User: The target is the YdhG-like domain-containing protein from the Terrabacteria group: MMAASQITLSEQLKNVPTNVRPTVKAAIKTVKKAAPKADEITYRSGPPRSSSAMWKLVRYSVGGANVVGVGTFTNHSTLFFYRGRELEDKSGLLQGTGKDSRYVTLRGPADAEQPAVKRLVRQAFQLARG

The starting nanobody, numbered sequentially along its chain, is: EVQLVESGGGLVQPGGSLTLSCAASGSILSYLEMAWYRQAPGKKRELVAGIEKFGSPVYMDSVKGRFTISRDNAKNSVYLQMNSLRAEDTAVYYCAAEDFVDISHFDEYWGQGTLVTVSS

Predicted structure:
């Protein structure tokens, strides 16, 4: 079978606007440091037509369960948590009204490197492992 | 709310074929990222095949060349054609979707599963 048209994360990142690309890269680094063996699954879709919709770039899973992903908008980026409702969030960073999902807004690389964000990411992977 | 209903599972002999269907309601299929997962007893659930809105399908290595995922937007359905079935393909197969509404409405949806048994 031809493995046609699978896009790598590196290729997807080339399409991310330069103003948010450092933030996206920092978020990916934070996730990979917390779970270096998680499955990395790149979304292949381009930017959504609506500026109010998140451009989903990559997600990370453990044992077939999606845990956290990285997405972006024109001027900011996000970490989105599939089981965000279950996370302890003493710093009040989680946003969203999804049934289970929550997200954290990242307005620069430093936001992705915050101890509170790292804690949420680690917690999400601990939850997925049982 | 998006609802997904799988069908087409059953008992089949090794080397046989089955087509799984996943009918979506509560959203137009073309707005969803769709995937098939499977879980065998005592094993972790695994991604079998996925199809993004505008992308080519992706497959796990062990099913490449044997399984084909496709979508039919007119019928609001996604299919998994499974050929050359093997005993290790025995599992409950789940249809899954992720929506593309704004960030506030990002969620993942799952069907109830359909059992595929490959046995002599």

Model: All structures and binding outcomes here are predictions from a modelled interface, not measurements.

User: The first trial is Glu98Val in the binder's CDR3. Glu98 forms a salt bridge with target Lys56 and hydrogen bonds with target Tyr43 and Tyr82. What happens?

Model: The variant is a poorer predicted binder, so the starting design remains the template for further mutations. No reliable pose emerges, but valine can supply neither the charge nor the hydrogen bonds, which probably explains the loss.

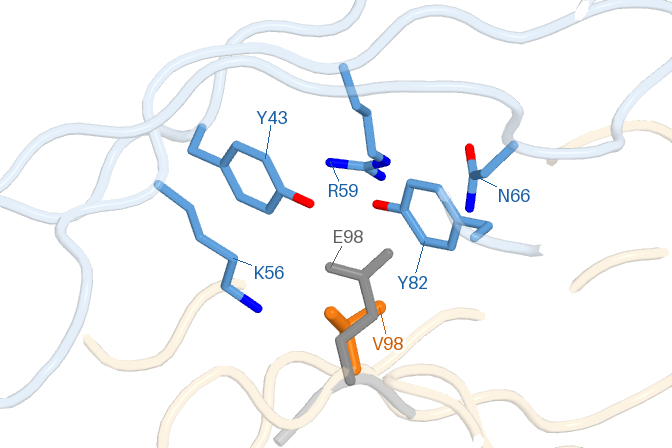
Glu98Val is overlaid on the earlier pose near target Tyr43, Lys56 and Tyr82, with the old side chain gray, the new one orange and target residues blue. Dashes in these pictures mark polar contacts in a single prediction; the text goes by what most predictions agree on, which may be fewer bonds.

User: Next come Glu52Asp, His105Pro and Phe106Asp. Glu52 hydrogen-bonds to the target backbone at Arg44 and Ser45, His105 grazes target Thr97, and Phe106 rests against target Phe80, Tyr82 and Ser101.

Model: Together they are expected to reduce affinity, and the new contacts are uncertain. Shorter reach at 52, a constrained backbone at 105 or a charge against aromatic rings at 106 could each contribute.

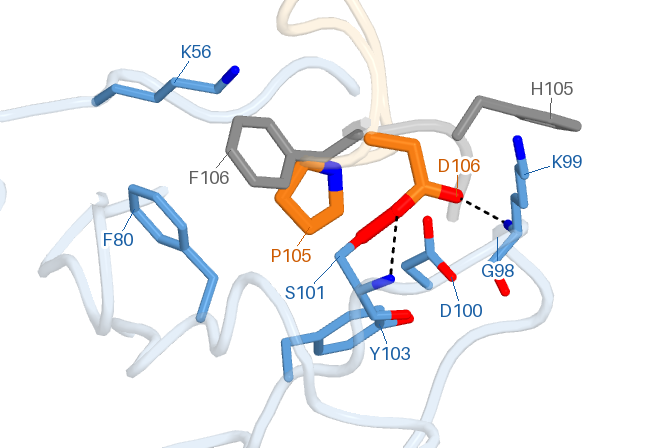
Phe106Asp and His105Pro are shown with target Phe80, Gly98 and Ser101.

User: What about Glu108Arg? Glu108 hydrogen-bonds to target Asn66 and lies against target Tyr82.

Model: This is a poorer predicted binder, with no dependable pose. Arginine is longer and oppositely charged, so it may be unable to reproduce glutamate's fit.

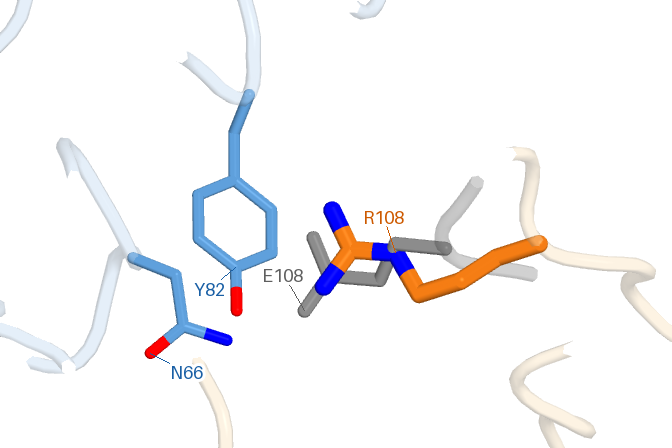
Glu108Arg appears beside target Asn66 and Tyr82.

User: And Glu98Ile with Ile103Thr? Glu98 bonds to target Tyr43, Lys56 and Tyr82, while Ile103 nestles against target Met54, Phe73 and Tyr103.

Model: The pair is expected to reduce affinity. Its placement is unresolved, but it puts a hydrophobic residue at a polar site and a more polar residue at a hydrophobic one. Either mismatch could matter.

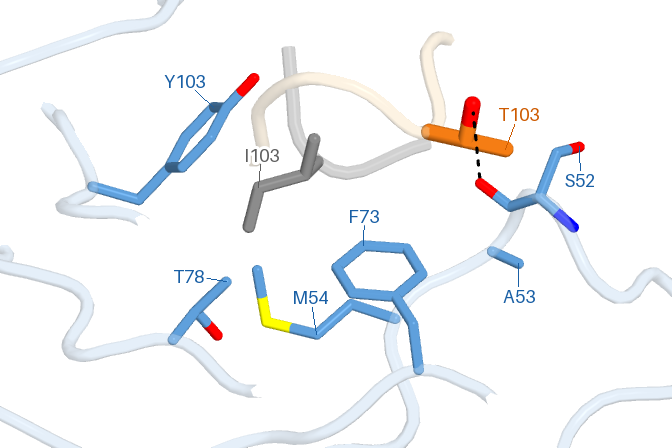
Ile103Thr is drawn with target Met54, Phe73 and Tyr103.

User: How does Phe100Ser fare? The binder's ring leans on target Lys56.

Model: It gives a better predicted binder and becomes the template. Ser100 only brushes target Lys56, so added contact does not explain the gain. A small polar residue may suit this charged neighborhood better than a bulky ring.

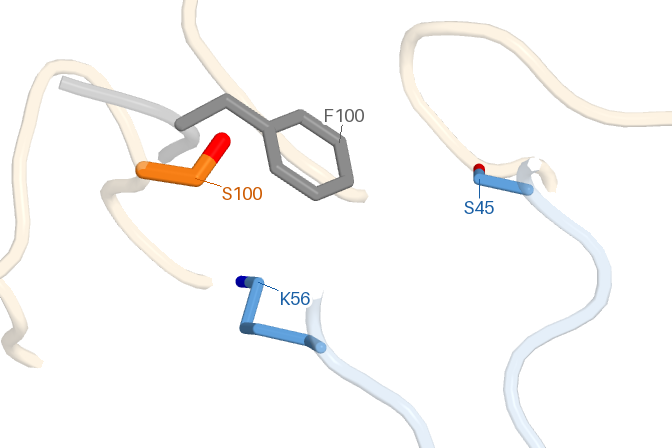
Phe100Ser is shown near target Ser45 and Lys56.

User: Ile103Phe changes the residue touching target Met54, Phe73 and Tyr103. What follows?

Model: Predicted affinity is about the same, and the template keeps isoleucine. Phenylalanine packs only against target Phe73, where its larger surface may make up for the other contacts.

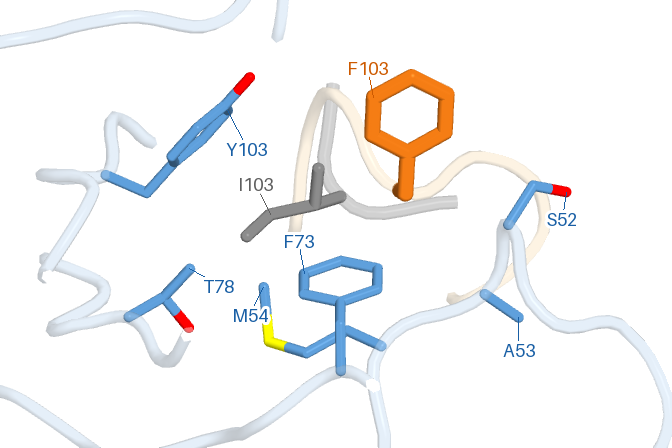
Ile103Phe appears with target Met54, Phe73 and Tyr103.

User: What does Glu108Tyr do, replacing the glutamate that meets target Asn66 and Tyr82?

Model: It is expected to reduce affinity, and its contacts cannot be assigned with confidence. Since arginine also does worse, this site seems to prefer glutamate's carboxylate or its smaller size.

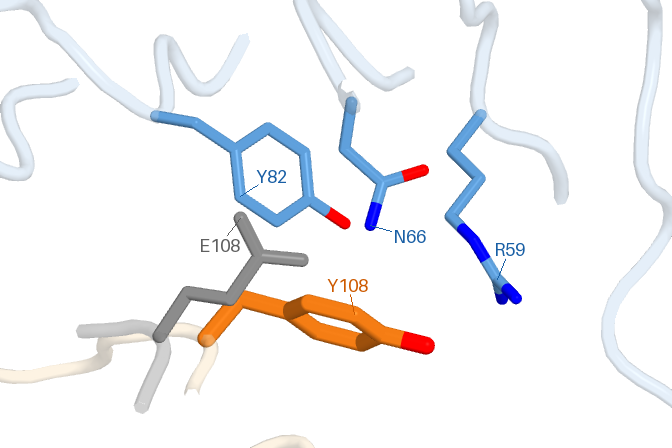
Glu108Tyr is drawn beside target Arg59, Asn66 and Tyr82.

User: Consider Asp99Ser, Ser100Tyr and Asp107Phe. Binder Asp99 and Ser100 lightly touch target Lys56, and Asp107 hydrogen-bonds to the target backbone from Lys99 to Ser101.

Model: The result is a far poorer predicted binder without a credible pose. Restoring a ring at 100 may undo the earlier gain, and phenylalanine at 107 may crowd the target loop, but the effects are not separated.

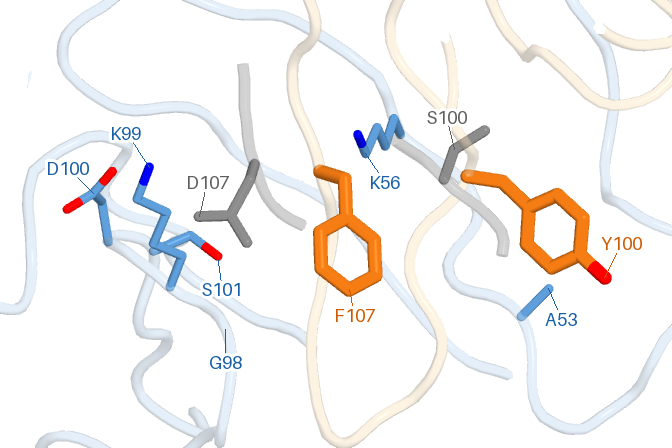
Asp107Phe and Ser100Tyr are shown with target Lys56, Lys99 and Asp100.

User: What about Ile103Leu with Phe106Asp? In the template, Ile103 contacts target Met54, Phe73 and Tyr103, and Phe106 contacts target Phe80 and Ser101.

Model: These mutations are expected to reduce affinity sharply, leaving the binding geometry unclear. Leucine is a conservative change, so exchanging a ring for a charge at 106 is the likelier cause, though it is not tested alone.

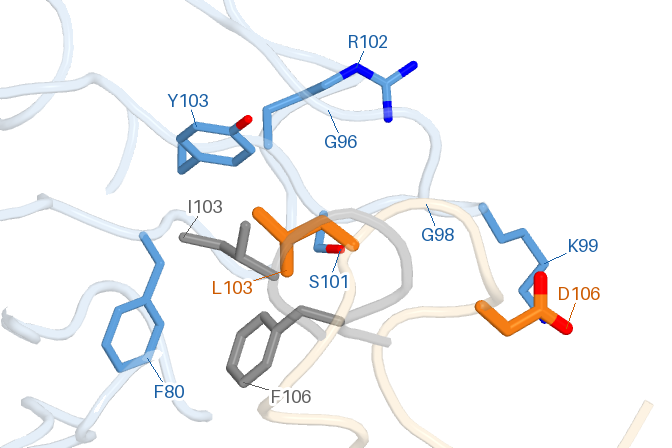
Ile103Leu and Phe106Asp are overlaid on the earlier pose near target Phe80, Ser101 and Tyr103.

User: Ile103Val shortens the side chain facing target Met54, Phe73 and Tyr103. Does that matter?

Model: Expected affinity hardly moves, so the template stays. Valine keeps target Phe73 and Tyr103 but loses Met54, while binder Ser100 gains a hydrogen bond to target Lys56. Position 103 appears to accept several hydrophobic shapes.

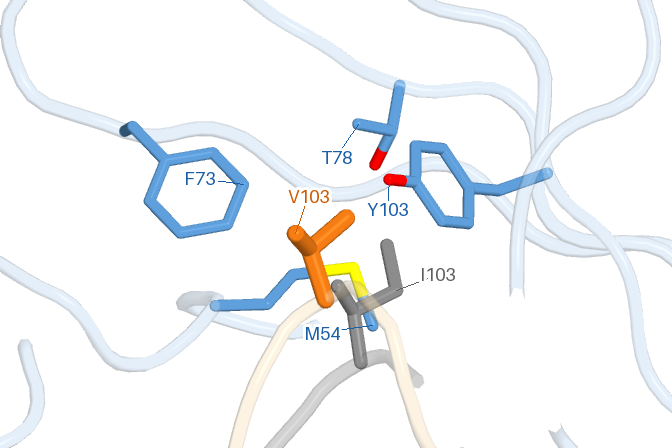
Ile103Val appears among target Met54, Phe73 and Tyr103.

User: In CDR2, the template's Val58 sits against target Gln6 and Arg44. How does Val58Ala compare?

Model: It is expected to enhance affinity and joins the template. Alanine keeps only the Gln6 contact, while binder Glu98 gains a salt bridge to target Arg59. The smaller residue may let the nanobody settle more favorably.

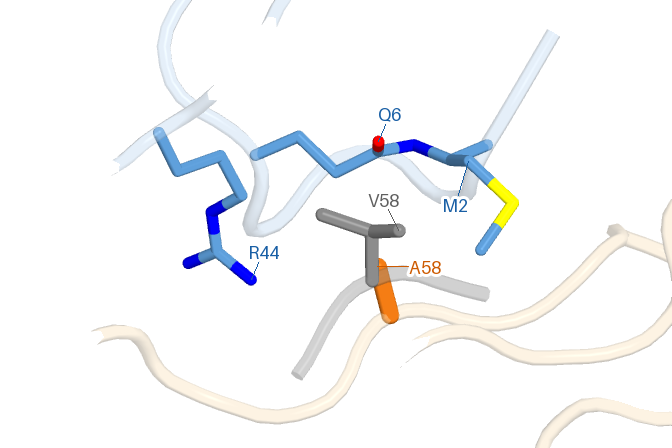
Val58Ala is shown with target Met2, Gln6 and Arg44.

User: Next is Asp107Ser. Asp107 bonds to the target backbone from Lys99 to Ser101, close to the like charge of target Asp100.

Model: This is an equally good predicted binder, more or less, and the template is unchanged. Serine only skims target Lys99 and Ser101. Relief from charge repulsion may offset the lost hydrogen bonds.

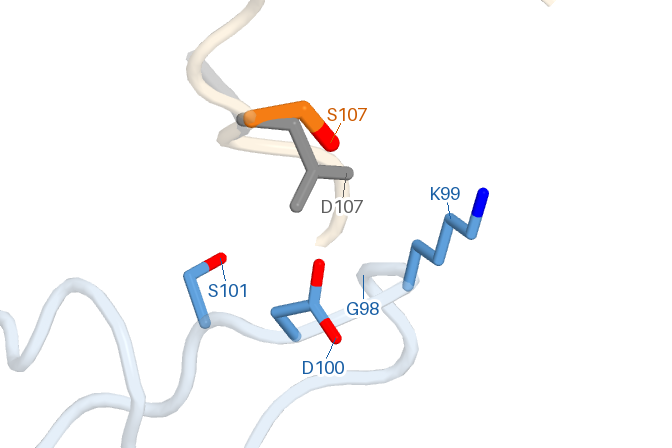
Asp107Ser is drawn beside the target loop from Gly98 to Ser101.

User: What of Gly55Pro, Tyr59Asn and Phe106Tyr? Gly55 grazes target Ser45, Tyr59 grazes target Met2, Ala3 and Gln6, and Phe106 packs against target Lys56, Phe80, Tyr82 and Ser101.

Model: They make a poorer predicted binder. Pro55 brushes target Arg49, the Asn59 backbone bonds to target Arg44, and Tyr106 shifts to target Met54, Phe80 and Tyr103. Other contacts form, but binder Arg45, Leu47 and Glu52 lose interactions with target Gly64, Ile41 and Ser45, respectively. This rearrangement may cost more than it returns, though no single mutation can be blamed.

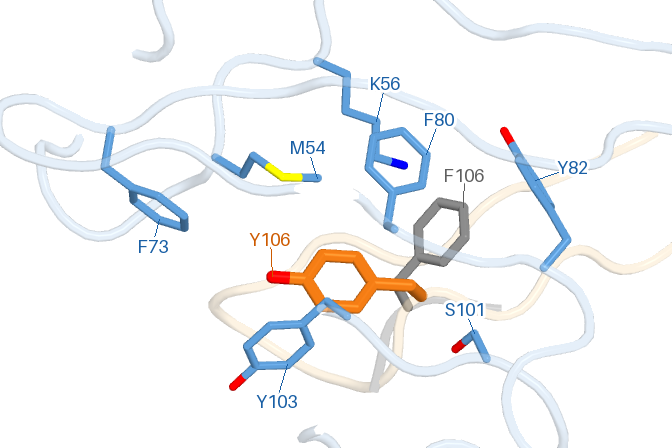
Phe106Tyr appears with target Met54, Phe80, Tyr82 and Tyr103.

User: And Phe106Ser with Asp107His? Phe106 lies against target Phe80 and Tyr82, and Asp107 bonds to the target loop around Asp100.

Model: The combination is expected to reduce affinity greatly, and no trustworthy pose is found. Since position 107 can do without aspartate, losing the ring at 106 is a plausible cause, although histidine may also fit badly.

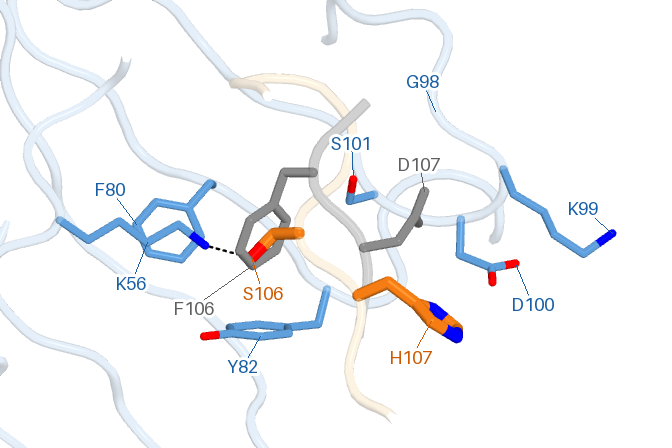
Phe106Ser and Asp107His are shown near target Phe80, Tyr82 and Asp100.

User: How about Ser56Pro with Asp107Ser? The Ser56 backbone hydrogen-bonds to target Arg44, and Asp107 still meets the target loop from Gly98 to Ser101.

Model: This variant is a better predicted binder, and both mutations enter the template. Pro56 keeps the backbone bond, while Ser107 has no persistent target contact. Asp107Ser alone is neutral, which points to proline, by itself or in combination. It may stiffen CDR2 in a suitable shape.

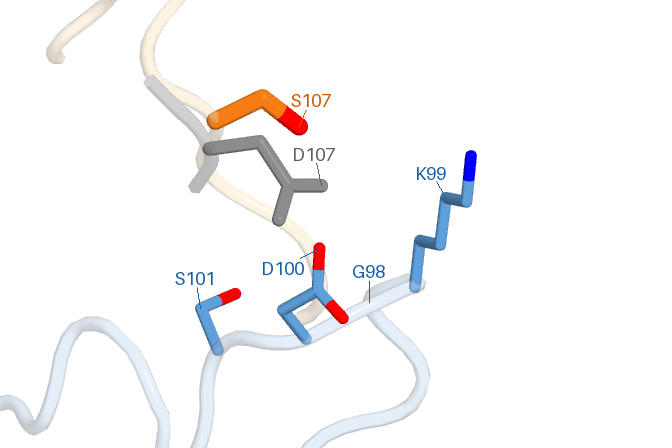
Asp107Ser is drawn with target Gly98, Lys99, Asp100 and Ser101.

User: Now take Gly55Ala, Asp99Thr and Ser104Val. Gly55 lightly touches target Ser45, the Asp99 backbone bonds to target Lys56, and the Ser104 backbone pairs with target Thr97 and Gly98.

Model: These are expected to enhance affinity, and all are carried forward. Ala55 packs against target Arg44, Thr99 keeps its backbone bond, and Val104 retains the Thr97 bond, loses the Gly98 one and packs against target Tyr103. Binder Glu33, Tyr37 and Ile103 gain contacts with target Lys56, Asn66 and Phe80, respectively, while binder Ala58 leaves target Gln6 and Glu98 loses its bridge to target Arg59. Extra nonpolar packing may help, but the credit belongs to the set.

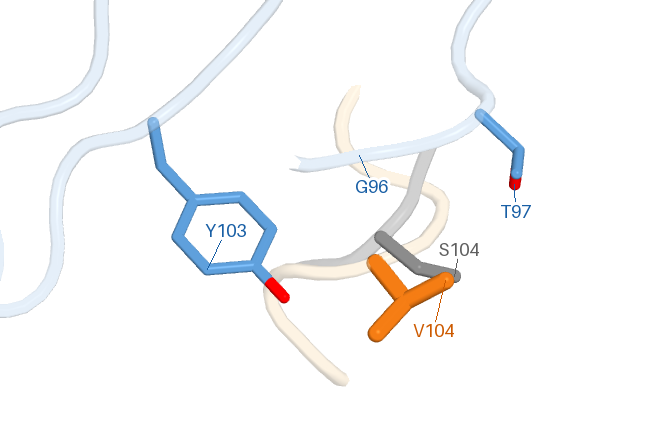
Ser104Val appears beside target Gly96, Thr97 and Tyr103.

User: Which design is best overall?

Model: The template carrying Gly55Ala, Ser56Pro, Val58Ala, Asp99Thr, Phe100Ser, Ser104Val and Asp107Ser is a far better predicted binder than the start: EVQLVESGGGLVQPGGSLTLSCAASGSILSYLEMAWYRQAPGKKRELVAGIEKFAPPAYMDSVKGRFTISRDNAKNSVYLQMNSLRAEDTAVYYCAAETSVDIVHFSEYWGQGTLVTVSS

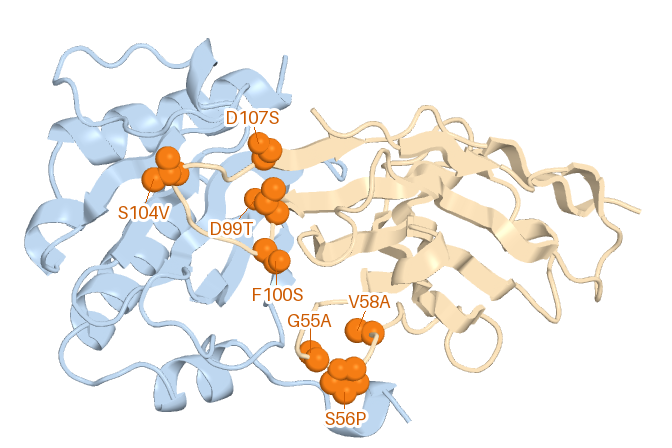
The whole complex shows the target in pale blue and the binder in pale orange, with side chains that differ from the start as orange spheres.

User: What does this target want from a binder?

Model: The predictions favor a CDR3 that combines acidic and hydrophobic contacts. Binder Glu98 engages target Tyr43, Lys56 and Tyr82, and binder Glu108 engages target Asn66. Phenylalanine at binder position 106 covers target Phe80 and Tyr82, while isoleucine, valine or phenylalanine at 103 meets target Phe73. In CDR2, Glu52 holds target Arg44 and Ser45, although its contribution is never isolated.

Around these, the predictions favor small residues at binder positions 58 and 100, proline at 56 alongside serine at 107, and Ala55, Thr99 and Val104 as a group. They argue against hydrophobic replacements at 98, bulky ones at 108 and, on the evidence of combined mutations, small polar or acidic residues at 106.